# Mutating a nanobody against ribosomal protein uL23

The target was bacterial uL23, a protein of the large ribosomal subunit. Its binding site spanned helices, strands and loops, mixing charged side chains with hydrophobic ones.

Target sequence: MEARDVILRPVVTESSMADIDDKRYTFDVDTRATKTQIKSAIEEIFDVKVIKLNVMNVKGHLKRQGRYSGYTKKRRKAIVTLSADSKEIKLFNEE

Starting nanobody: QVQLQESGGGLVQAGGSLRLSCAVSGSSIRFYFMDWYRQAPGKQRELVASLFLERYTKYADSVKGRFTITRDNAKNTVYLQMNSLKPEDTAVYYCHARGVPEDSPDDILDYWGQGTQVTVSS

Modelled complex:
């Protein structure tokens, strides 16, 4: 599984944005990705050093789609913590 | 509905340059992986360049230093600047987008352009 197949998108919420001050970043990741694959993908794509990785599975929610009901797909989130001397991850083009 | 429209392909002499464009309609590409792939006759499609978050790039070894992928947010367009072209660069070049649509956050979708032919003559 290629690094670009592992990382789906950054999670951008008030909570996740506050965590950036502590060098913590949250991503949606492929549901089949292992911790090793996620760490490697983040370090490869962003050229950073990950010292801590927390992964959680987010179960689907019941949702109505037209006249049918079904559950949304499960998601997998990863919270990565970078080393103190690592580069930061730039989520926005602020420069 | 997200659509990708490539342009800029053609015939060029070895050592020449071309700039490919991929105009994206139907969605902002802010958090998408934007890629260029190519496929020569009888070969598998290969990744040429990838751009994530406007600054995180990856290039195939065969094109490093010669090709540059960029994005223009105002035009919602991705470019591939191809310099010092070689006959080996002859292929159909495809724009590719992979991401999670904002209005359907439970899905990961891939979108492909139709391809543009690049022919490099010796």
């Amino acid at each position: 599984m290629e690094a670009r197949d592992v990382i789906l998108r950054p999670v951008v919420t008030e909570s996740s944005m506050a965590d950036i001050d502590d060098k913590r970043y949250t991503f949606d990741v492929d549901t089949r990705a292992t911790k090793t694959q996620i760490k490697s993908a983040i370090e490869e794509i962003f050229d950073v050093k990950v010292i801590k990785l927390n992964v959680m599975n987010v179960k689907g929610h019941l949702k109505r789609q037209g006249r049918y009901s079904g559950y949304t797909k499960k998601r997998r989130k990863a919270i990565v913590t970078l080393s103190a001397d690592s580069k930061e991850i730039k989520l926005f083009n602020e420069e | 509905q997200v659509q990708l429209q490539e342009s800029g392909g053609g015939l060029v002499q070895a050592g020449g340059s071309l700039r490919l464009s991929c105009a994206v309609s139907g969605s902002s590409i802010r958090f998408y992986f934007m890629d260029w792939y190519r496929q020569a006759p009888g070969k598998q499609r290969e990744l040429v360049a990838s751009l994530f978050l406007e600054r995180y790039t990856k290039y195939a070894d065969s094109v490093k230093g010669r090709f540059t992928i960029t994005r223009d947010n105002a035009k919602n367009t991705v470019y591939l600047q191809m310099n010092s072209l070689k006959p080996e660069d002859t292929a159909v070049y495809y724009c590719h987008a992979r991401g999670v649509p904002e209005d359907s956050p439970d899905d990961i979708l891939d979108y492909w352009g139709q391809g543009t032919q690049v022919t490099v003559s010796s």

Residues are numbered sequentially along each chain, without an antibody numbering scheme. All structures and binding effects described here were predicted computationally, not measured.

In the starting design, which served as the first lead, the nanobody's Asp35 formed a salt bridge with target Arg4, and its Phe31 rested against target Pro10, Val12 and Phe92. CDR2 lay along target Ile45, Phe46 and the loop around Lys90, while CDR3 reached target Leu8 and Arg9.

## R55I

The R55I variant underperformed the starting design in silico. In CDR2, Arg55 had leaned on target Lys90, whereas isoleucine met target Phe46. Although that hydrophobic pairing looked reasonable, neighbouring Tyr56 lost both its own Phe46 contact and its hydrogen bond to the Lys90 backbone, which may have outweighed the gain.

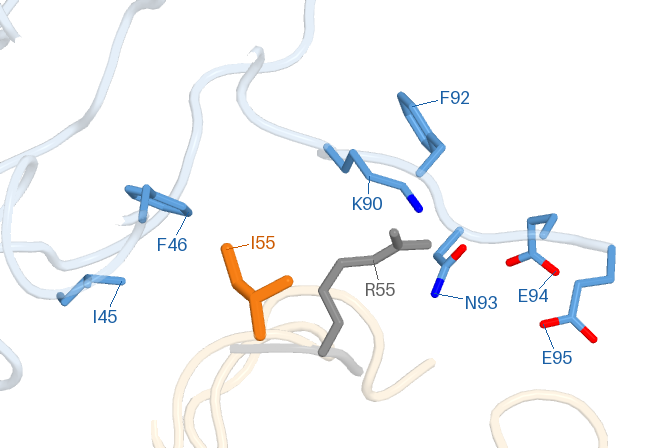
R55I near target Phe46 and Lys90, with the old side chain gray, the new one orange and target residues blue. Each close-up shows one of several predicted models, with close polar atoms joined by dashes; the discussion ignores those that don't recur across predictions.

## F33Y, G99A and E102Y

Together, F33Y, G99A and E102Y outperformed the starting design, and this variant became the current lead. In CDR1, Tyr33 kept phenylalanine's contact with target Arg4 and added a hydrogen bond to the target's Ile7 backbone, a natural use for its hydroxyl. In CDR3, Tyr102 lay against target Arg9, where glutamate had made no lasting contact. Position 99 stayed clear of the target. Either tyrosine could have helped, but neither was tested alone.

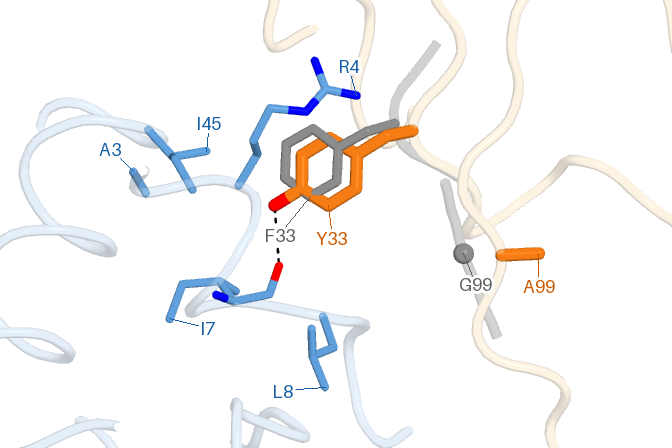
F33Y and G99A with target Arg4, Ile7 and Leu8.

## R30K, D35N and F52M

Combining R30K, D35N and F52M gave a variant that greatly underperformed the current lead and could not be placed reliably on the target. The nanobody's Arg30 had touched target Phe92, and its Phe52 had touched target Phe46. Asparagine at 35 could not sustain the salt bridge to target Arg4, one plausible cause among the three changes.

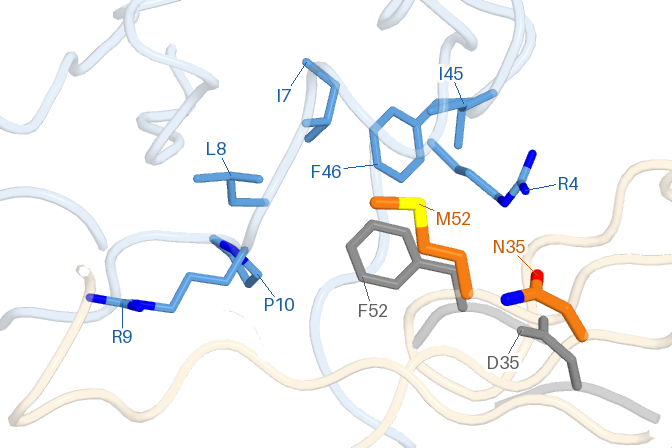
F52M and D35N near target Arg4, Ile45 and Phe46.

## Y56P

Y56P alone underperformed by a wide margin, leaving the binding mode uncertain. The CDR2 tyrosine had rested on target Phe46 and hydrogen-bonded to the target's Lys90 backbone. Proline lacks both the aromatic ring and the hydroxyl, and its restricted backbone may also have distorted CDR2.

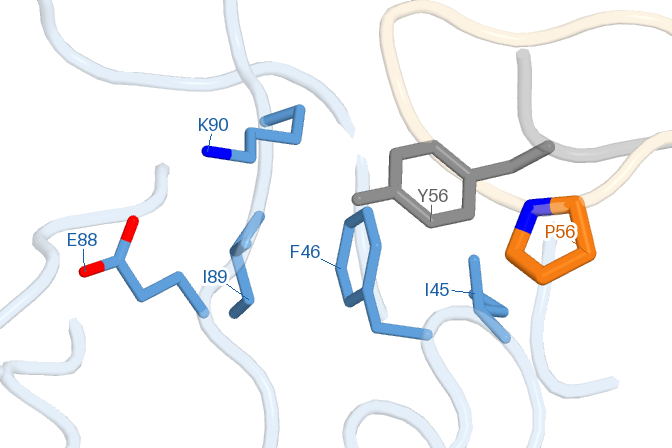
Y56P, laid onto the earlier pose, beside target Ile45, Phe46 and Lys90.

## V100S

With V100S, the nanobody outperformed the current lead in silico and replaced it. Valine in CDR3 had touched target Leu8 and Arg9, and serine kept only Arg9. However, the nanobody's Pro101 and Tyr102 now met Leu8, and the Pro101 backbone hydrogen-bonded to target Lys73. The smaller, unbranched residue probably let the loop settle differently, at the cost of contacts from its Asp106 and Ile108.

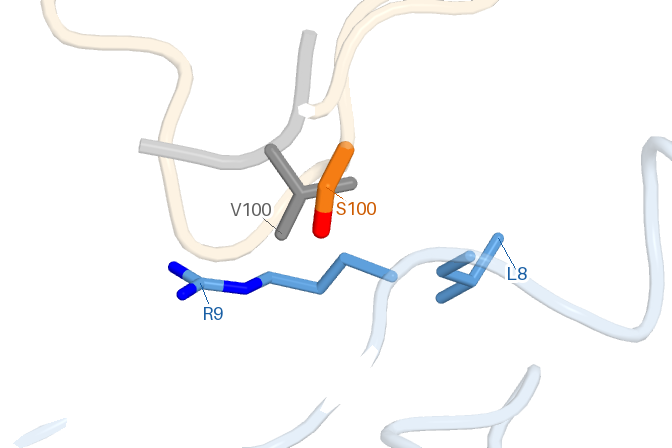
V100S beside target Leu8 and Arg9.

## I29V, R55I and K58M

The variant carrying I29V, R55I and K58M underperformed badly. Position 29 in CDR1 made no persistent contact with either side chain. In CDR2, Ile55 retained target Lys90 and added Asn93, while Met58 reached target Arg4 from a previously unengaged position. Meanwhile, CDR3 lost the hydrogen bonds from Pro101 to target Lys73 and from Tyr102 to the target's Arg76 backbone, which may have mattered more.

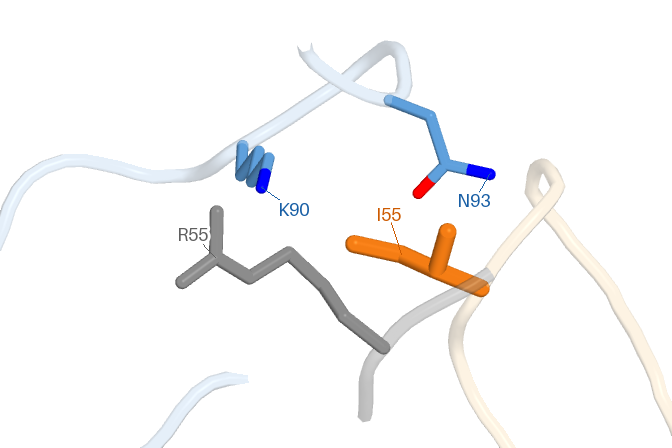
R55I beside target Lys90 and Asn93.

## K58M

On its own, K58M also greatly underperformed the current lead, so it could have accounted for the preceding result. Neither lysine nor methionine held a stable target contact here, yet the nanobody's Tyr102 again lost its bond to the target's Arg76 backbone. The effect appeared indirect, and the contacts did not reveal its cause.

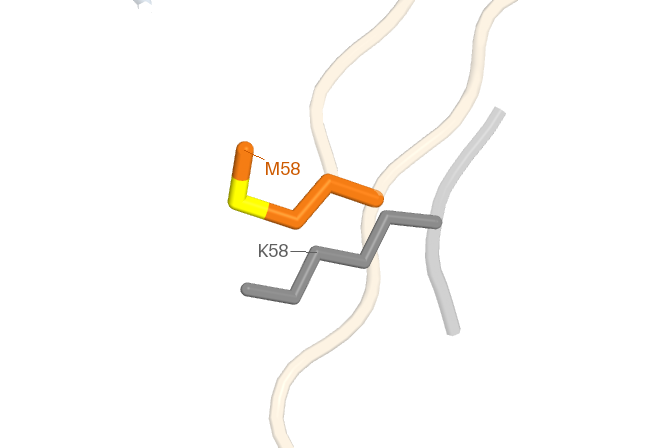
K58M, with no target residue close enough to be drawn.

## R30Y, D35Y and D103N

R30Y, D35Y and D103N together underperformed severely, and no dependable complex emerged. Besides replacing the CDR1 arginine that touched target Phe92, they removed the acids that paired with target Arg4 and Arg9. Losing those salt bridges was a likely cause, although the bulk of Tyr35 might have contributed.

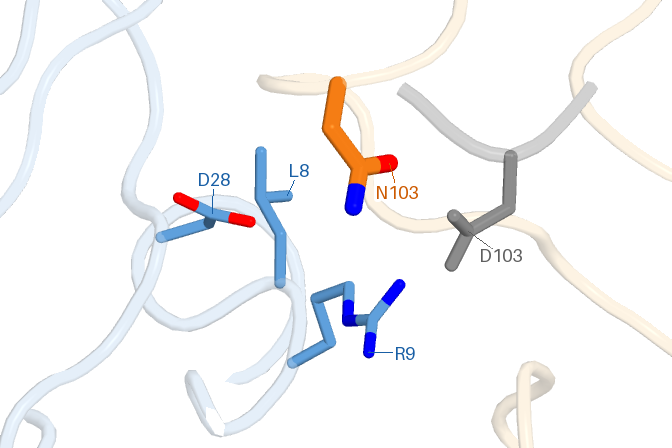
D103N, laid onto the earlier pose, near target Leu8, Arg9 and Asp28.

## Y56E, Y102F and S104L

A large underperformance followed Y56E, Y102F and S104L, with the nanobody's placement unresolved. Its Tyr102 had lain against target Leu8, Asp28 and Arg75, hydrogen-bonding to the backbone of Val29 and Arg76. Phenylalanine could not supply those side-chain bonds. Glu56 put a charge where a ring had met target Phe46, while Ser104 had only grazed target Lys73. Either tyrosine loss could have been costly.

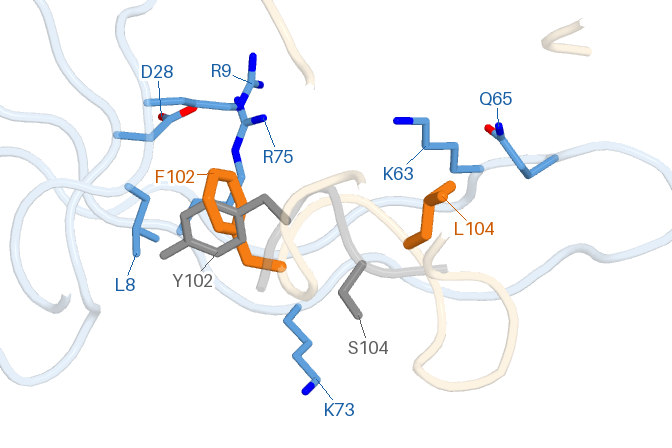
Y102F and S104L near target Leu8, Asp28, Lys73 and Arg75.

## Y33E, L53Y and S100Q

The Y33E, L53Y and S100Q variant underperformed heavily in silico, without a trustworthy binding geometry. Glutamate removed the CDR1 ring that had lain against target Arg4. The other mutations enlarged Leu53, which had nestled against target Pro10, Phe46 and Leu91, and Ser100, beside target Arg9. Crowding was possible, but the effects could not be separated.

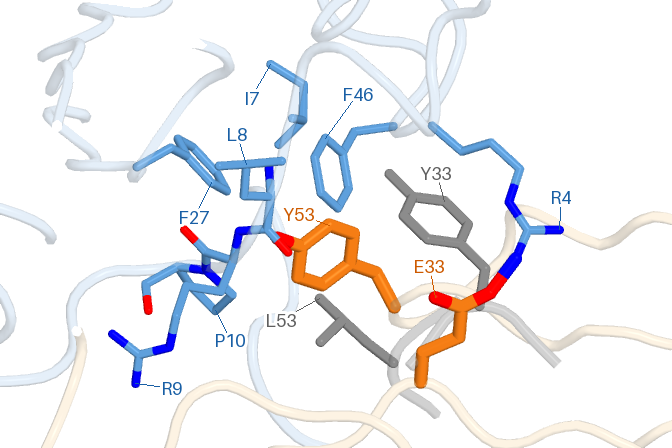
L53Y and Y33E near target Arg4, Ile7, Pro10 and Phe46.

## I29V, R55I and L109Y

I29V, R55I and L109Y roughly matched the current lead, which was retained. Ile55 kept target Lys90 and added Phe92 and Asn93, while positions 29 in CDR1 and 109 in CDR3 stayed off the interface. As the nanobody shifted, its Tyr32 engaged target Arg9 and its Phe31 left Arg9 and Pro10. Gains and losses apparently balanced.

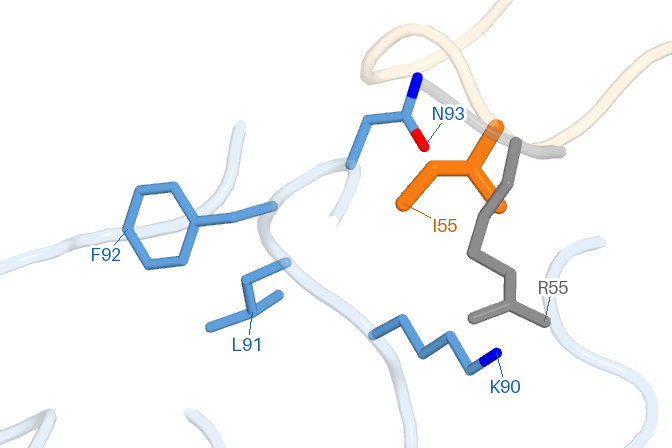
R55I beside target Lys90, Phe92 and Asn93.

## D35E, S100V and Y102F

The set D35E, S100V and Y102F underperformed by far. The nanobody's Glu35 preserved the salt bridge to target Arg4, and Val100 stayed on target Arg9, adding a backbone hydrogen bond. But the pose moved, and Phe102 merely brushed Arg9, abandoning the tyrosine's whole network. This suggested that the hydroxyl mattered, although the variant also undid the favorable V100S mutation.

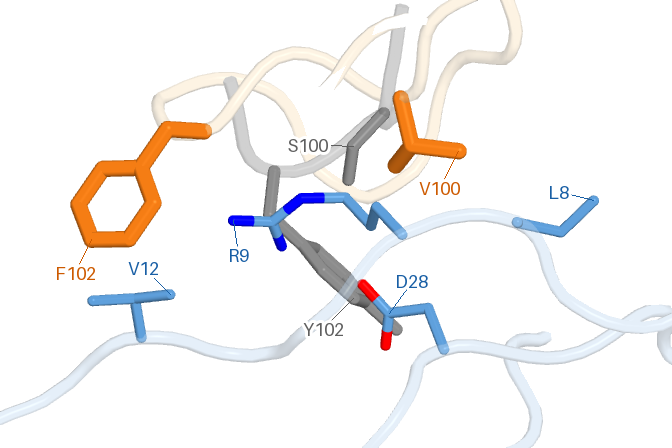
Y102F and S100V near target Leu8, Arg9 and Asp28, with the old binder laid onto the new pose.

## Y33E, L53F and P101Y

Introducing Y33E, L53F and P101Y yielded a variant that underperformed sharply and had no well-defined position on the target. It again removed the ring against target Arg4 and enlarged the leucine beside target Pro10 and Phe46. It also replaced the CDR3 proline that touched target Leu8. Any of these could have disrupted the fit.

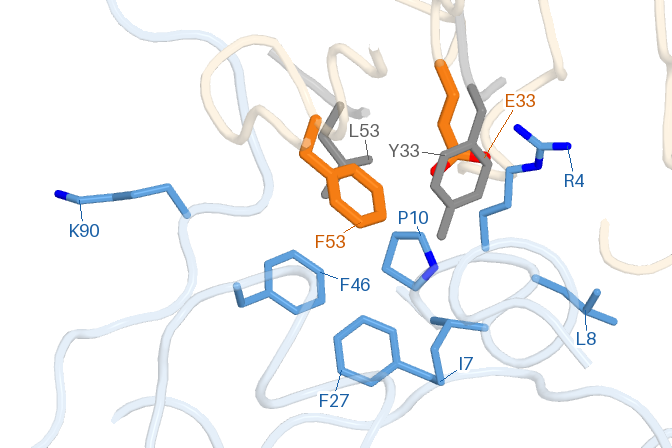
L53F and Y33E near target Arg4, Ile7, Pro10 and Phe46.

## E54G, R55I and L109Y

E54G, R55I and L109Y outperformed the current lead in silico, and all three were carried forward. In CDR2, Gly54 gave up glutamate's contact with target Asn93, and Ile55 moved from target Lys90 to Phe46. The nanobody's Phe52 and Tyr56 shifted from Phe46 to target Ile45, and Tyr56 exchanged its Lys90 backbone bond for a hydrogen bond to target Glu44. Tyr109 remained unengaged.

Since R55I and L109Y had brought no gain alongside I29V, glycine's flexibility may have helped CDR2 settle onto the helix, although E54G was never tested alone.

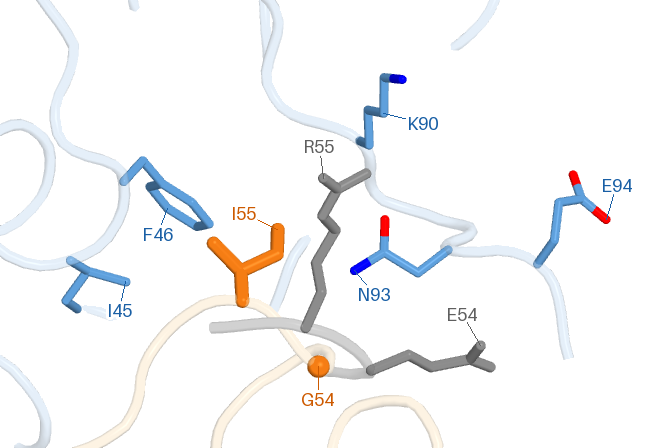
R55I and E54G near target Ile45, Phe46, Lys90 and Asn93.

## D103G

The single mutation D103G greatly underperformed the current lead. Asp103 in CDR3 had formed a salt bridge with target Arg9, despite lying near the like charge of target Asp28. Glycine made no lasting contact, and the nanobody's Pro101 lost its hold on target Leu8 and Lys73. The salt bridge therefore seemed to help secure the loop.

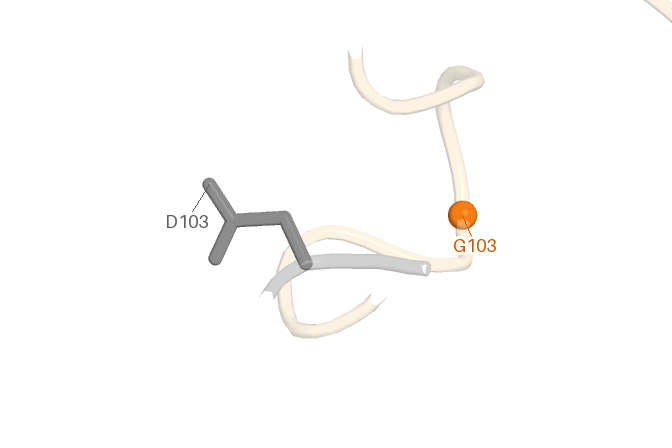
D103G, with the old binder laid onto the new pose and no target residue near enough to show.

## L53Y, Y56Q and S104A

With L53Y, Y56Q and S104A, the variant underperformed substantially. In CDR2, Tyr53 kept target Pro10 but lost Phe46, and Gln56 retained neither the bond to target Glu44 nor the contact with Ile45. In CDR3, Ala104 touched target Lys73 without the former backbone hydrogen bond. The pose shifted and the nanobody's Phe31 lost target Arg9, Pro10 and Val12, suggesting disruption well beyond the mutated sites.

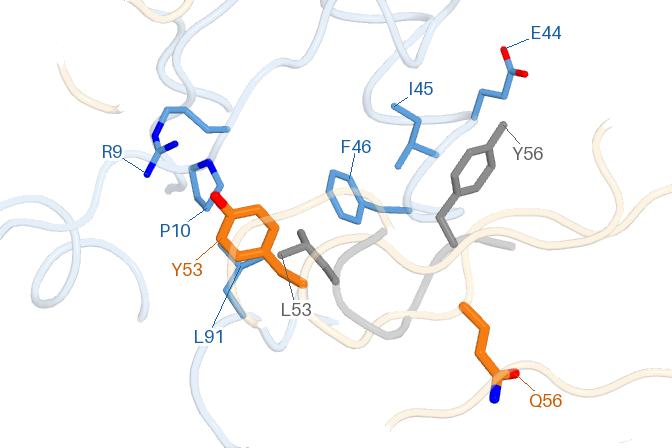
L53Y and Y56Q near target Pro10, Glu44, Ile45 and Phe46.

## F31I, Y33F and Y102G

F31I, Y33F and Y102G underperformed dramatically in silico. In CDR1, Ile31 lost the ring's contacts with target Arg9, Pro10, Val12 and Phe92, while Phe33 kept target Arg4 but not the Ile7 backbone bond. Gly102 surrendered everything tyrosine had held, including hydrogen bonds to the target backbone at Val29, Thr31 and Arg76. The pose changed, probably because both loops had lost anchors.

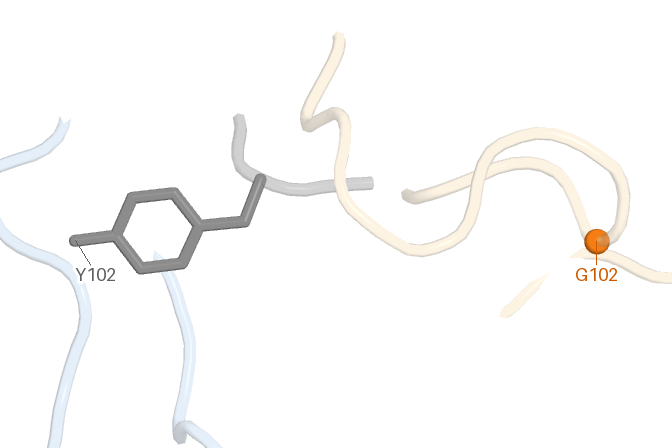
Y102G, with the old binder laid onto the new pose and no target residue within drawing distance.

## P101S

P101S underperformed the current lead. Proline in CDR3 had rested on target Leu8, with its backbone hydrogen-bonded to target Lys73. Serine kept neither interaction, and neighbouring Ser100 lost target Arg9. Proline probably supplied both a nonpolar surface and the rigidity to present it.

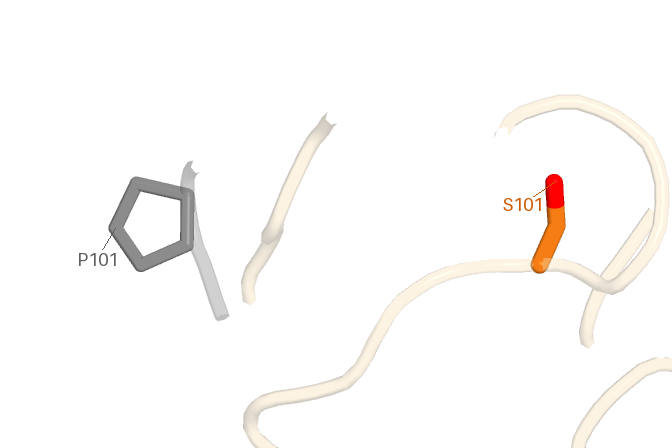
P101S, with the old binder laid onto the new pose and no target residue close enough to appear.

## The final design and what the target favored

The best design carried F33Y, E54G, R55I, G99A, V100S, E102Y and L109Y. It far outperformed the starting nanobody in silico, with a confidently predicted interface.

Final nanobody: QVQLQESGGGLVQAGGSLRLSCAVSGSSIRFYYMDWYRQAPGKQRELVASLFLGIYTKYADSVKGRFTITRDNAKNTVYLQMNSLKPEDTAVYYCHARASPYDSPDDIYDYWGQGTQVTVSS

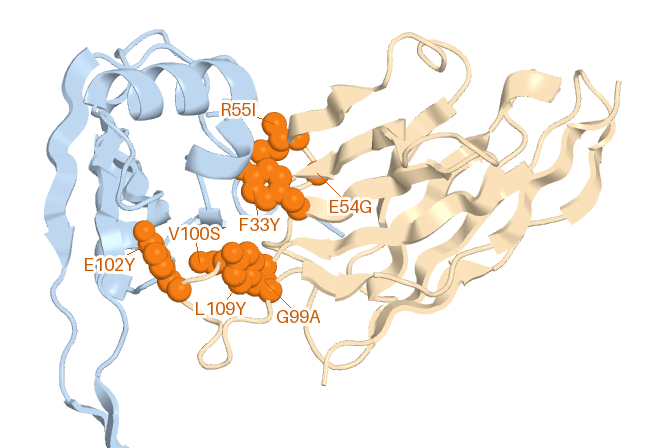
The final complex, with the target pale blue, the binder pale orange and side chains that differ from the start as orange spheres.

The predictions favored acidic partners for the target's arginines: Asp35 for Arg4 and Asp103 for Arg9, with direct evidence for the latter. They also favored tyrosines that combined ring contacts with hydrogen bonds. The nanobody's Tyr33 served target Arg4 and Ile7, Tyr56 served Glu44 and Ile45, and Tyr102 reached from Leu8 to the backbone around Val29 and Arg76.

The target's hydrophobic surface was best matched by an aromatic Phe31 over Pro10, Val12 and Phe92, and by aliphatic Leu53 and Ile55 at Phe46, although Ile55 featured in a gain only alongside Gly54 and Tyr109. In CDR3, the predictions preferred a small serine at 100 followed by a rigid proline.

Changes to avoid included proline at 56, glycine at 103, serine at 101 and methionine at 58, the last despite its lack of steady contact. Variants that neutralized Asp35, replaced the interface tyrosines or put an aromatic ring at 53 also underperformed in silico, although, apart from Y56P, those mutations were tested only in combination.